# A helical minibinder against a Pseudoalteromonas helix-turn-helix protein

Target, a helix-turn-helix domain-containing protein from Pseudoalteromonas: MQKDSKEVFETIRVLYGFKNLTELSIYFEKNGNWAAQMAKKGSIPFPQCVQASIEKKVSMDWLLFSESKPVFDRKALINEVKEGLYESHELGILPELNEDRLVTTSAIIVKRIEKMQH

Starting binder, 70 residues: SAEDILRIIRELARYAKRQVPSEEDAREVLKIFRSAAKRVGDGDERRRVEAAIRRLEALLKELIEEARRQ

Structure prediction before any mutation:
Amino acid sequence: MQKDSKEVFETIRVLYGFKNLTELSIYFEKNGNWAAQMAKKGSIPFPQCVQASIEKKVSMDWLLFSESKPVFDRKALINEVKEGLYESHELGILPELNEDRLVTTSAIIVKRIEKMQH
Amino acid sequence: SAEDILRIIRELARYAKRQVPSEEDAREVLKIFRSAAKRVGDGDERRRVEAAIRRLEALLKELIEEARRQ
């Protein structure tokens, strides 16, 4: 779903770590009220999105669209990690594992993956 | 990198077909891409990027003209 102007500006602000829209405006060599005025008009800052995409190595899709949350339910992801650990054990890469440790380890790994989101 | 710039050009072209940019935005976008192209060190890669920028410019001009007729 495409973001409105305010959402796009907030995404850019967070991406660069700007304190407010005035700081964002000055970074892009505009007057301090520029971003607030653009957001009020509902204007999408496409040139600044292009610059941000290049500078911060993010996709235009990520900047311009509200992505659906990943479809992975937590339980399914834990199960996939568990199966991977089991496969590693069968290949001789991992030493002895029991079912309780597989489940616990998988949940810990999934928690770390979830922290990487955004 | 040249591949990153080319990808972003393709993304922008896609969005411009859905929401035609203003002439001012088109000029600014092209300026940004031209500046990025200058930083591509490999001559063949830079020429590839510059060709894509020219194609993007032609597309944007056509889209803006079509929007004016409507």

The site centred on the target's helical residues F46, P47, V50, I54, M60 and L64, bordered by polar groups including K30, Q48, S53 and D61. Binder helix 1 lay along target M60 and D61, while helix 2 crossed target P47, V50 and I54. All structures and outcomes here were computed from models of the complex, not measured.

Each variant was compared with the template, the best design up to that point. Mutations always refer to the binder.

## Helix 1 and the charged rim

R14L/Y15F/E28K was predicted to be severely damaging. Binder L14 lost the salt bridge to target D61, and F15, lacking a hydroxyl, no longer hydrogen-bonded to that residue. On helix 2, E28 had paired with target K30 and hydrogen-bonded to Q48. Lysine gave up both and set one positive charge beside another, a plausible cost, though the three mutations were not separated.

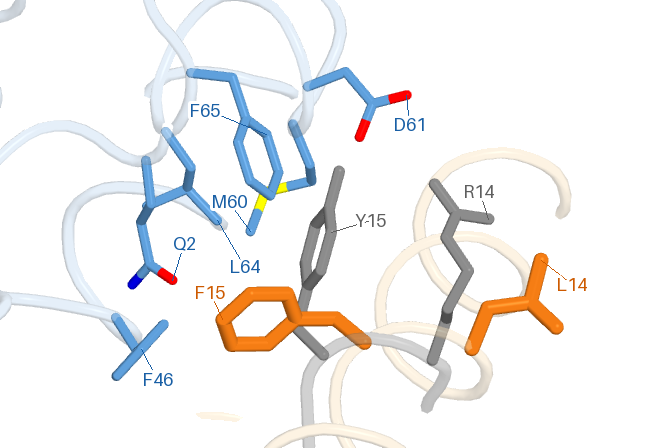
Y15F and R14L near target F46, M60, D61, L64 and F65, with old side chains gray, new ones orange and target residues blue. Throughout, dashed lines are the polar contacts of just the one model drawn; only those that persist from model to model count as bonds in the text.

E11V/L12I ranked far lower than the template. Binder V11 still touched target M60 but could not hydrogen-bond to its backbone as glutamate had. I12 reached target F46 and M60 as well as V50, while binder I8 lost M60. The missing bond, or two beta-branched residues fitting poorly in the helix, may have outweighed the added nonpolar contact.

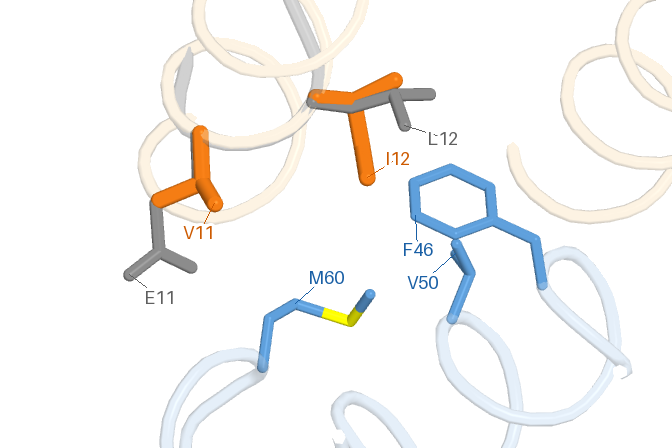
E11V and L12I with target F46, V50 and M60, the old binder overlaid on the new pose.

D4I/I8T was predicted to bind more tightly and became the template. Binder D4 had only grazed target K57, whereas isoleucine rested against both I54 and K57. T8 kept the contacts with target I54 and M60, added V50 and hydrogen-bonded to S53. Threonine's methyl and hydroxyl seem suited to this mixed surface, but either mutation could have supplied the gain.

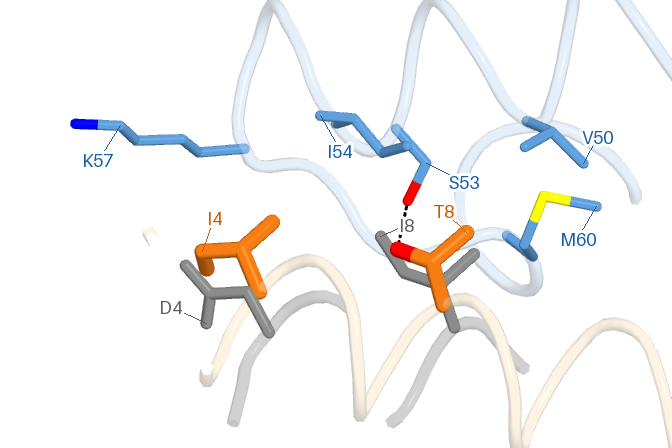
I8T and D4I beside target V50, S53, I54, K57 and M60.

I4Y/L12N/F33Y was a poorer predicted binder. Binder Y4 hydrogen-bonded to the target backbone from K57 to S59 but left I54, and T8 lost target V50, S53 and I54. N12 traded target V50 for F46, bringing an amide into nonpolar surroundings, while Y33 kept phenylalanine's contacts. New bonds at the edge apparently did not repay the disturbance in the middle.

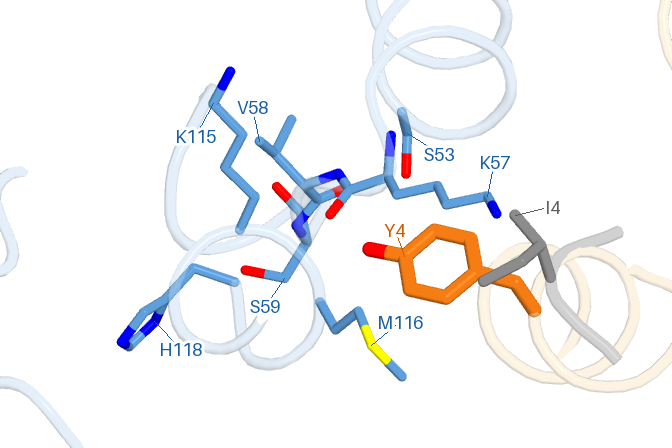
I4Y with target S53, K57, V58 and S59.

## The surfaces around target P47 and M60

R18K/Q19E/V29T was predicted to be tolerated, with no gain, so the template stayed. The binder lost a glancing contact from position 18 to target F65 and another contact from 19 to F46. T29 held target V50 but not P47. These contacts appeared dispensable in this background.

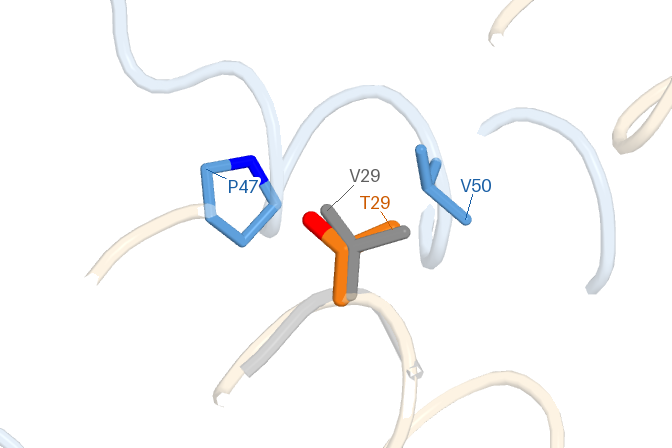
V29T next to target P47 and V50.

E11N/E28Y/I32A ranked much lower. The variant could not be placed reliably on the target, so its contacts were unknown. It had replaced three binder side chains with clear roles: E11 bonded to the backbone of target M60, E28 paired with K30, and I32 covered P47 and Q51. Any of these changes could have unsettled the complex.

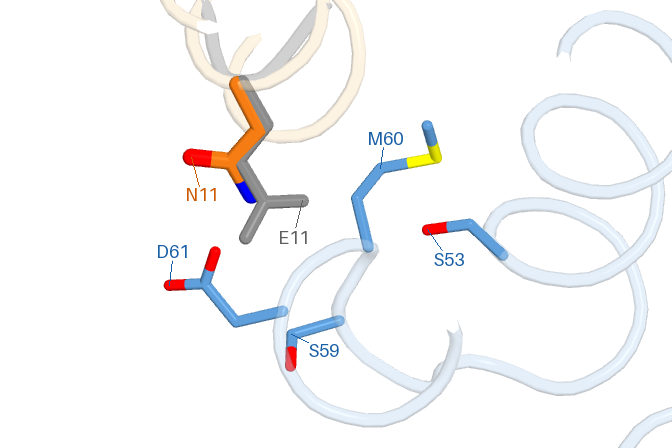
E11N near target S53, S59, M60 and D61, with the variant superposed on the earlier design's pose.

E11Y/A36V was predicted to be very harmful. Binder Y11 hydrogen-bonded to target D61 in place of the M60 backbone, and V36 touched target I54 as alanine had. Binder L12 and Y15 gained target F46, but T8 lost V50, S53 and M60. The extra bulk at either position may have pushed helix 1 out of its seat.

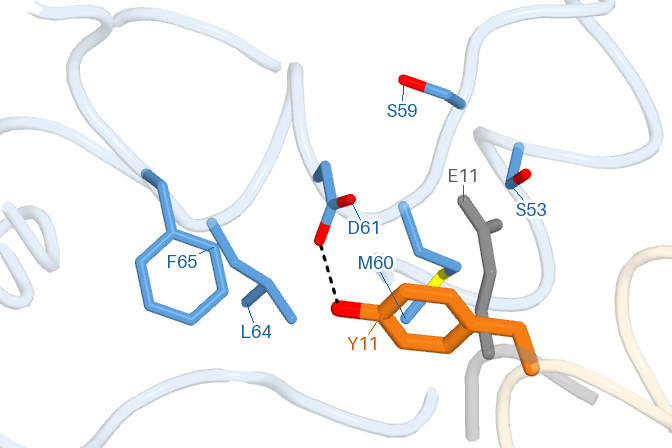
E11Y among target S59, M60, D61, L64 and F65.

E11Q/F33I ranked level with the template and was not kept. Binder Q11 preserved the bond to the target M60 backbone, added one to S59 and removed a negative charge near D61. However, I33 reached only target V50, where phenylalanine had also covered I54, and binder Q19 lost target F46. A gain and a loss may have cancelled.

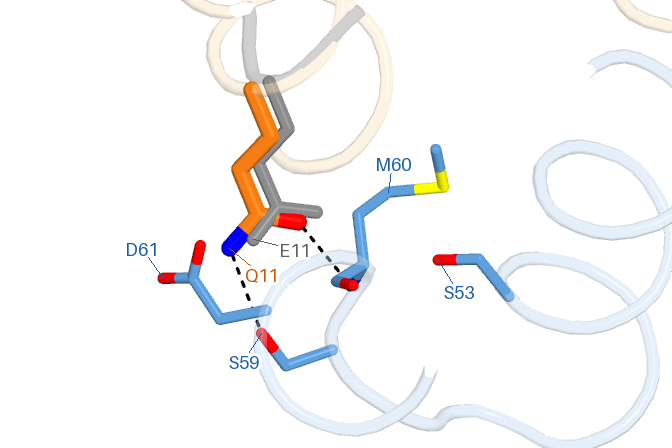
E11Q facing target S53, S59, M60 and D61.

E11P/E28I was predicted to bind far more weakly. Proline offered no side-chain hydrogen bond to target M60 and probably distorted helix 1. Binder I28 still touched target P47 but lost the polar links to K30 and Q48. The binder shifted, with I4 and A36 leaving target I54 and I32 leaving Q51.

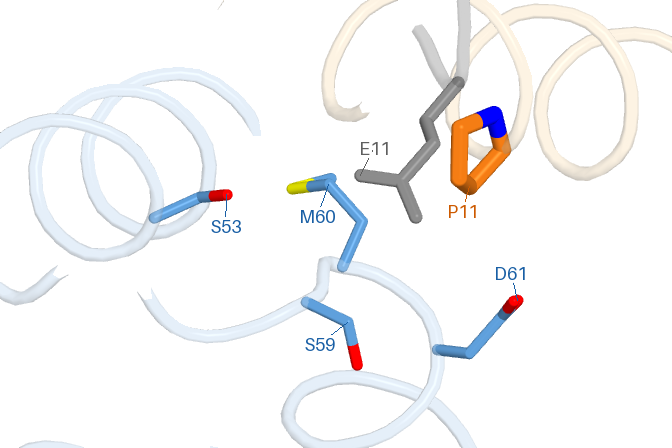
E11P close to target S53, S59, M60 and D61.

E11Q/V29I/K31R was predicted to be advantageous and was carried forward as the template. Binder Q11 again bonded to target S59 and the M60 backbone, this time with F33 in place. I29 set a larger nonpolar group against target P47 and V50, position 31 stayed clear of the target, and binder I4 lost target I54. The neutral amide and fuller packing were plausible contributors, though neither was tested alone.

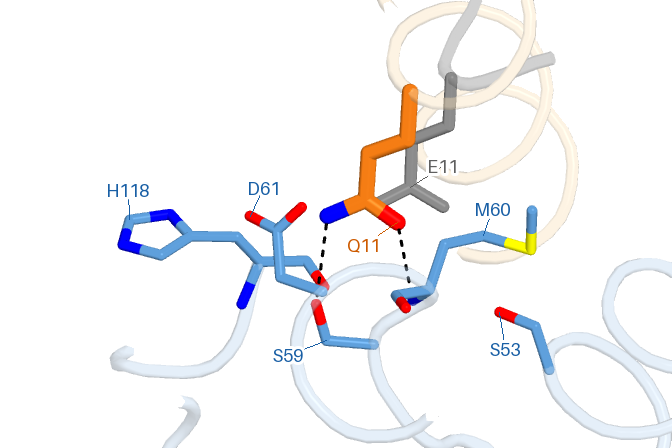
E11Q with target S53, S59, M60 and D61.

## Helix 2 and the edges of the site

I29T/F33I ranked lower. Binder T29 lost target P47 and I33 lost I54, leaving both on V50 alone, and binder Q11 no longer bonded to target S59. Each substitution had appeared earlier in a variant that held level. Thinning both sides of this nonpolar patch at once, starting from the larger I29, may have been too much.

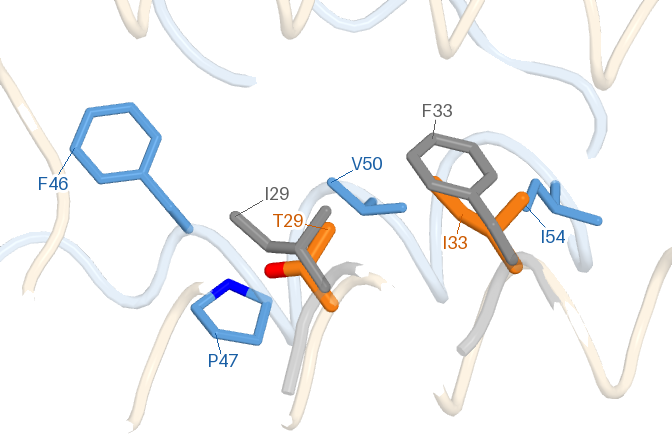
I29T and F33I over target F46, P47, V50 and I54.

I4L/Q19E/A36G was predicted to bind more weakly. Binder L4 regained target I54 and E19 stayed on F46, but glycine removed the methyl that had met I54. Along helix 1, R7 lost its bond to the target V58 backbone, T8 lost I54 and Q11 lost its bond to S59. Glycine may also have loosened helix 2.

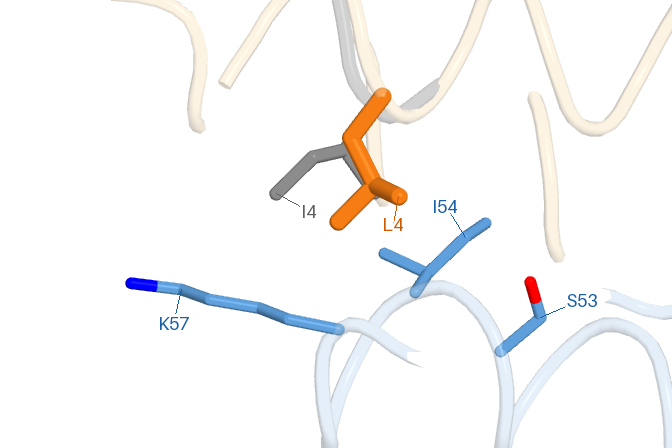
I4L alongside target S53, I54 and K57.

R14S/D25N was predicted to be harmless but no better, leaving the template unchanged. Binder S14 gave up the salt bridge to target D61, and N25 lay against P47 just as aspartate had. The bridge therefore seemed to contribute little, which pointed to the other mutations in R14L/Y15F/E28K as likelier causes of that drop.

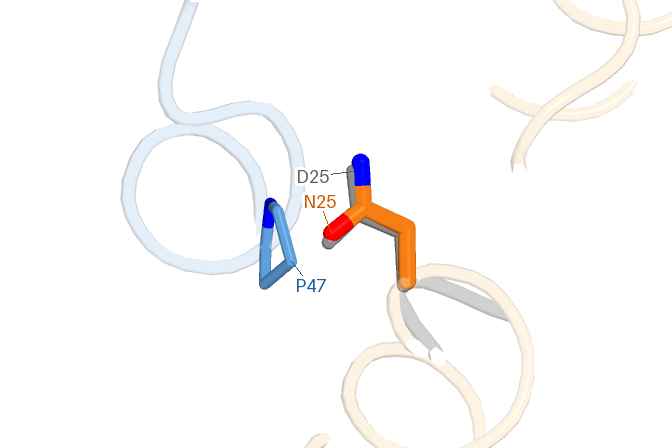
D25N beside target P47.

Q19R/I32M was a much poorer predicted binder. Binder R19 made no lasting contact, where glutamine had touched target F46, while M32 met the same P47 and Q51 as isoleucine. The contacts did not explain so large a fall, since the F46 contact had been lost before without harm. Flexible methionine may have fitted less snugly.

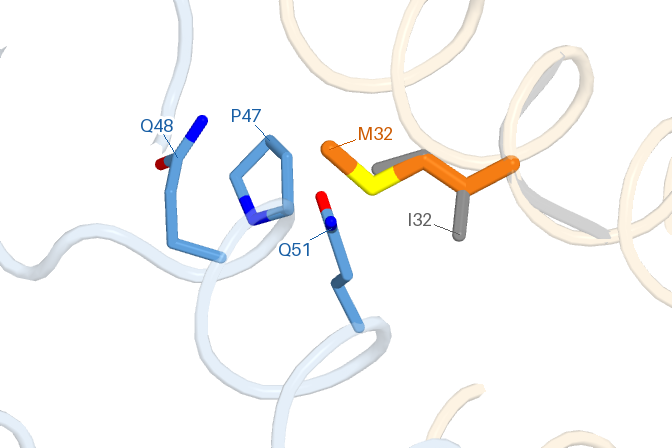
I32M with target P47, Q48 and Q51, the old binder overlaid on the new pose.

## Along helix 1 and across to helix 2

T8A/R18K made no real difference to the ranking and was not adopted. Binder A8 only brushed target S53, I54 and M60, with no hydrogen bond, and K18 lost the faint contact with F65. The threonine hydroxyl was apparently not essential.

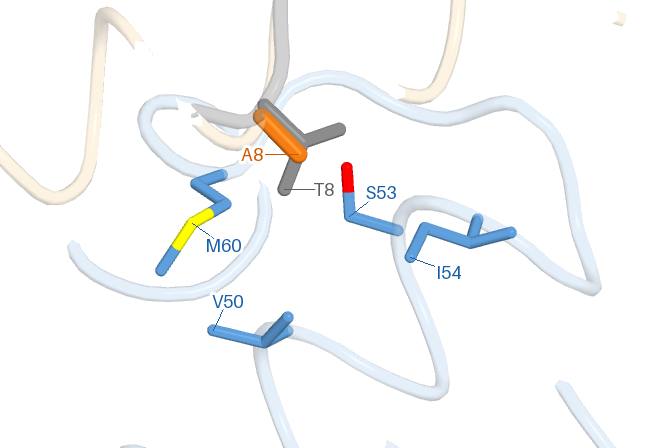
T8A among target V50, S53, I54 and M60.

Y15L/D25P was predicted to be tolerated, without displacing the template. Binder L15 covered target M60, L64 and F65 as tyrosine had, though it could not bond to D61. P25 kept target P47, and proline is often accommodated near the start of a helix. Binder Q19 gained a bond to target Q2 as Q11 lost its bond to S59. Nonpolar coverage seemed sufficient at position 15.

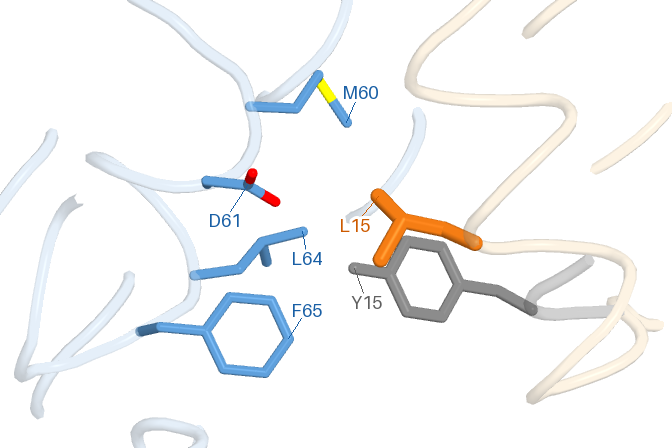
Y15L against target M60, D61, L64 and F65.

R7Y/Y15V/R18I was predicted to be harmful. Binder Y7 lost arginine's bond to the target V58 backbone, and I18 made no stable contact. V15 reached only target L64, losing M60, F65 and the D61 bond, amid smaller gains and losses elsewhere. Valine was probably too short to span the patch, although the change at position 7 may have shared the blame.

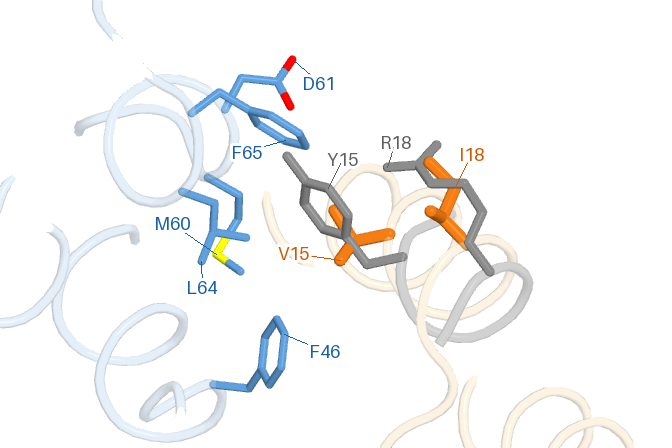
Y15V and R18I near target F46, M60, D61, L64 and F65.

T8V/Q11E/Y15H ranked about even, and the template was retained. Binder V8 touched the same target residues as threonine without bonding to S53. E11 kept the bond to the target M60 backbone but lost the one to S59. H15 left target M60 while holding L64, F65 and the D61 bond. Similar shapes seemed to preserve the fit.

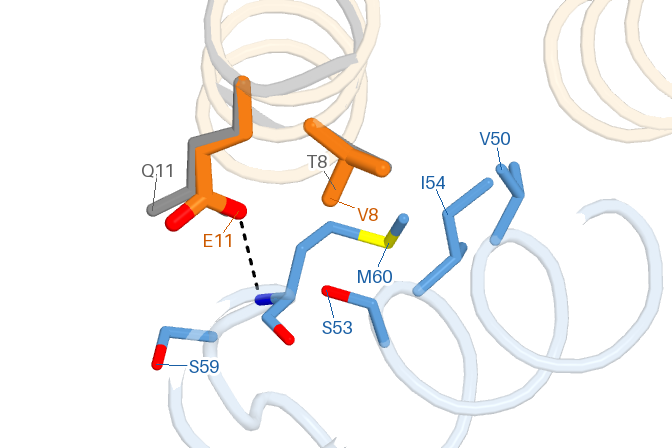
T8V and Q11E with target V50, S53, I54, S59 and M60, the old binder overlaid on the new pose.

T8G/I32M was predicted to be strongly damaging. Binder G8 lost all of threonine's contacts, and R7 and Q11 lost their bonds to target V58 and S59, despite new contacts from binder Y15 and Q19. M32 again met target P47 and Q51. Glycine may have destabilised helix 1, but a second steep fall with I32M also cast suspicion on methionine.

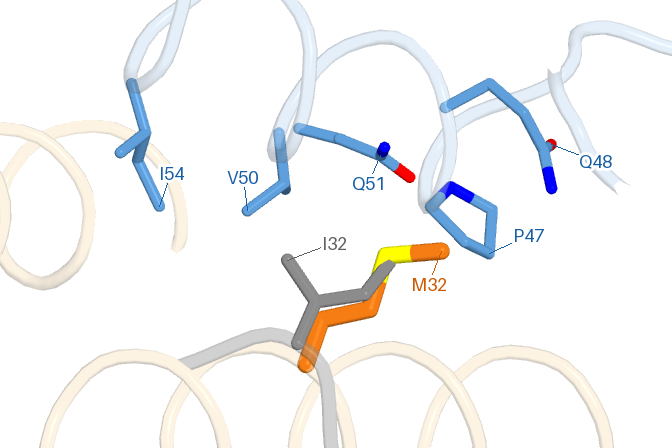
I32M amid target P47, Q48, V50, Q51 and I54.

## The whole interface

The best design carried D4I/I8T/E11Q/V29I/K31R. It ranked higher than the starting binder, and its interface was modelled with confidence.

Final binder: SAEIILRTIRQLARYAKRQVPSEEDAREILRIFRSAAKRVGDGDERRRVEAAIRRLEALLKELIEEARRQ

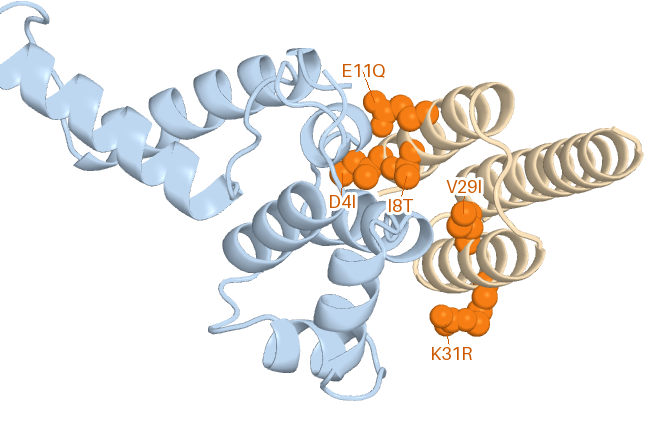
The final complex, with the target pale blue, the binder pale orange and side chains that differ from the start as orange spheres.

Because mutations always came in groups, the preferences at single positions remained inferences. The predictions favored nonpolar cover over target P47, V50 and I54, supplied by binder L12, I29, I32 and F33, with a small alanine at 36 and isoleucine at 4 near target K57. Every variant that replaced binder L12, I32 or A36 ranked lower, even when the new residue was also hydrophobic.

Among polar contacts, the predictions favored glutamine or glutamate at binder position 11, bonding to the backbone of target M60, and glutamate at 28, paired with target K30 and Q48. All other residues tried at those positions came with large predicted losses. Binder position 15 appeared to need enough reach for target L64 and F65, as tyrosine, leucine and histidine had, although phenylalanine's one appearance, alongside E28K, fared badly. Position 8 accepted threonine, valine or alanine, and positions 14, 18 and 25 were permissive.

The predictions argued against glycine at binder positions 8 and 36, proline or an aromatic ring at 11, valine at 15, methionine at 32, and a positive charge facing target K30.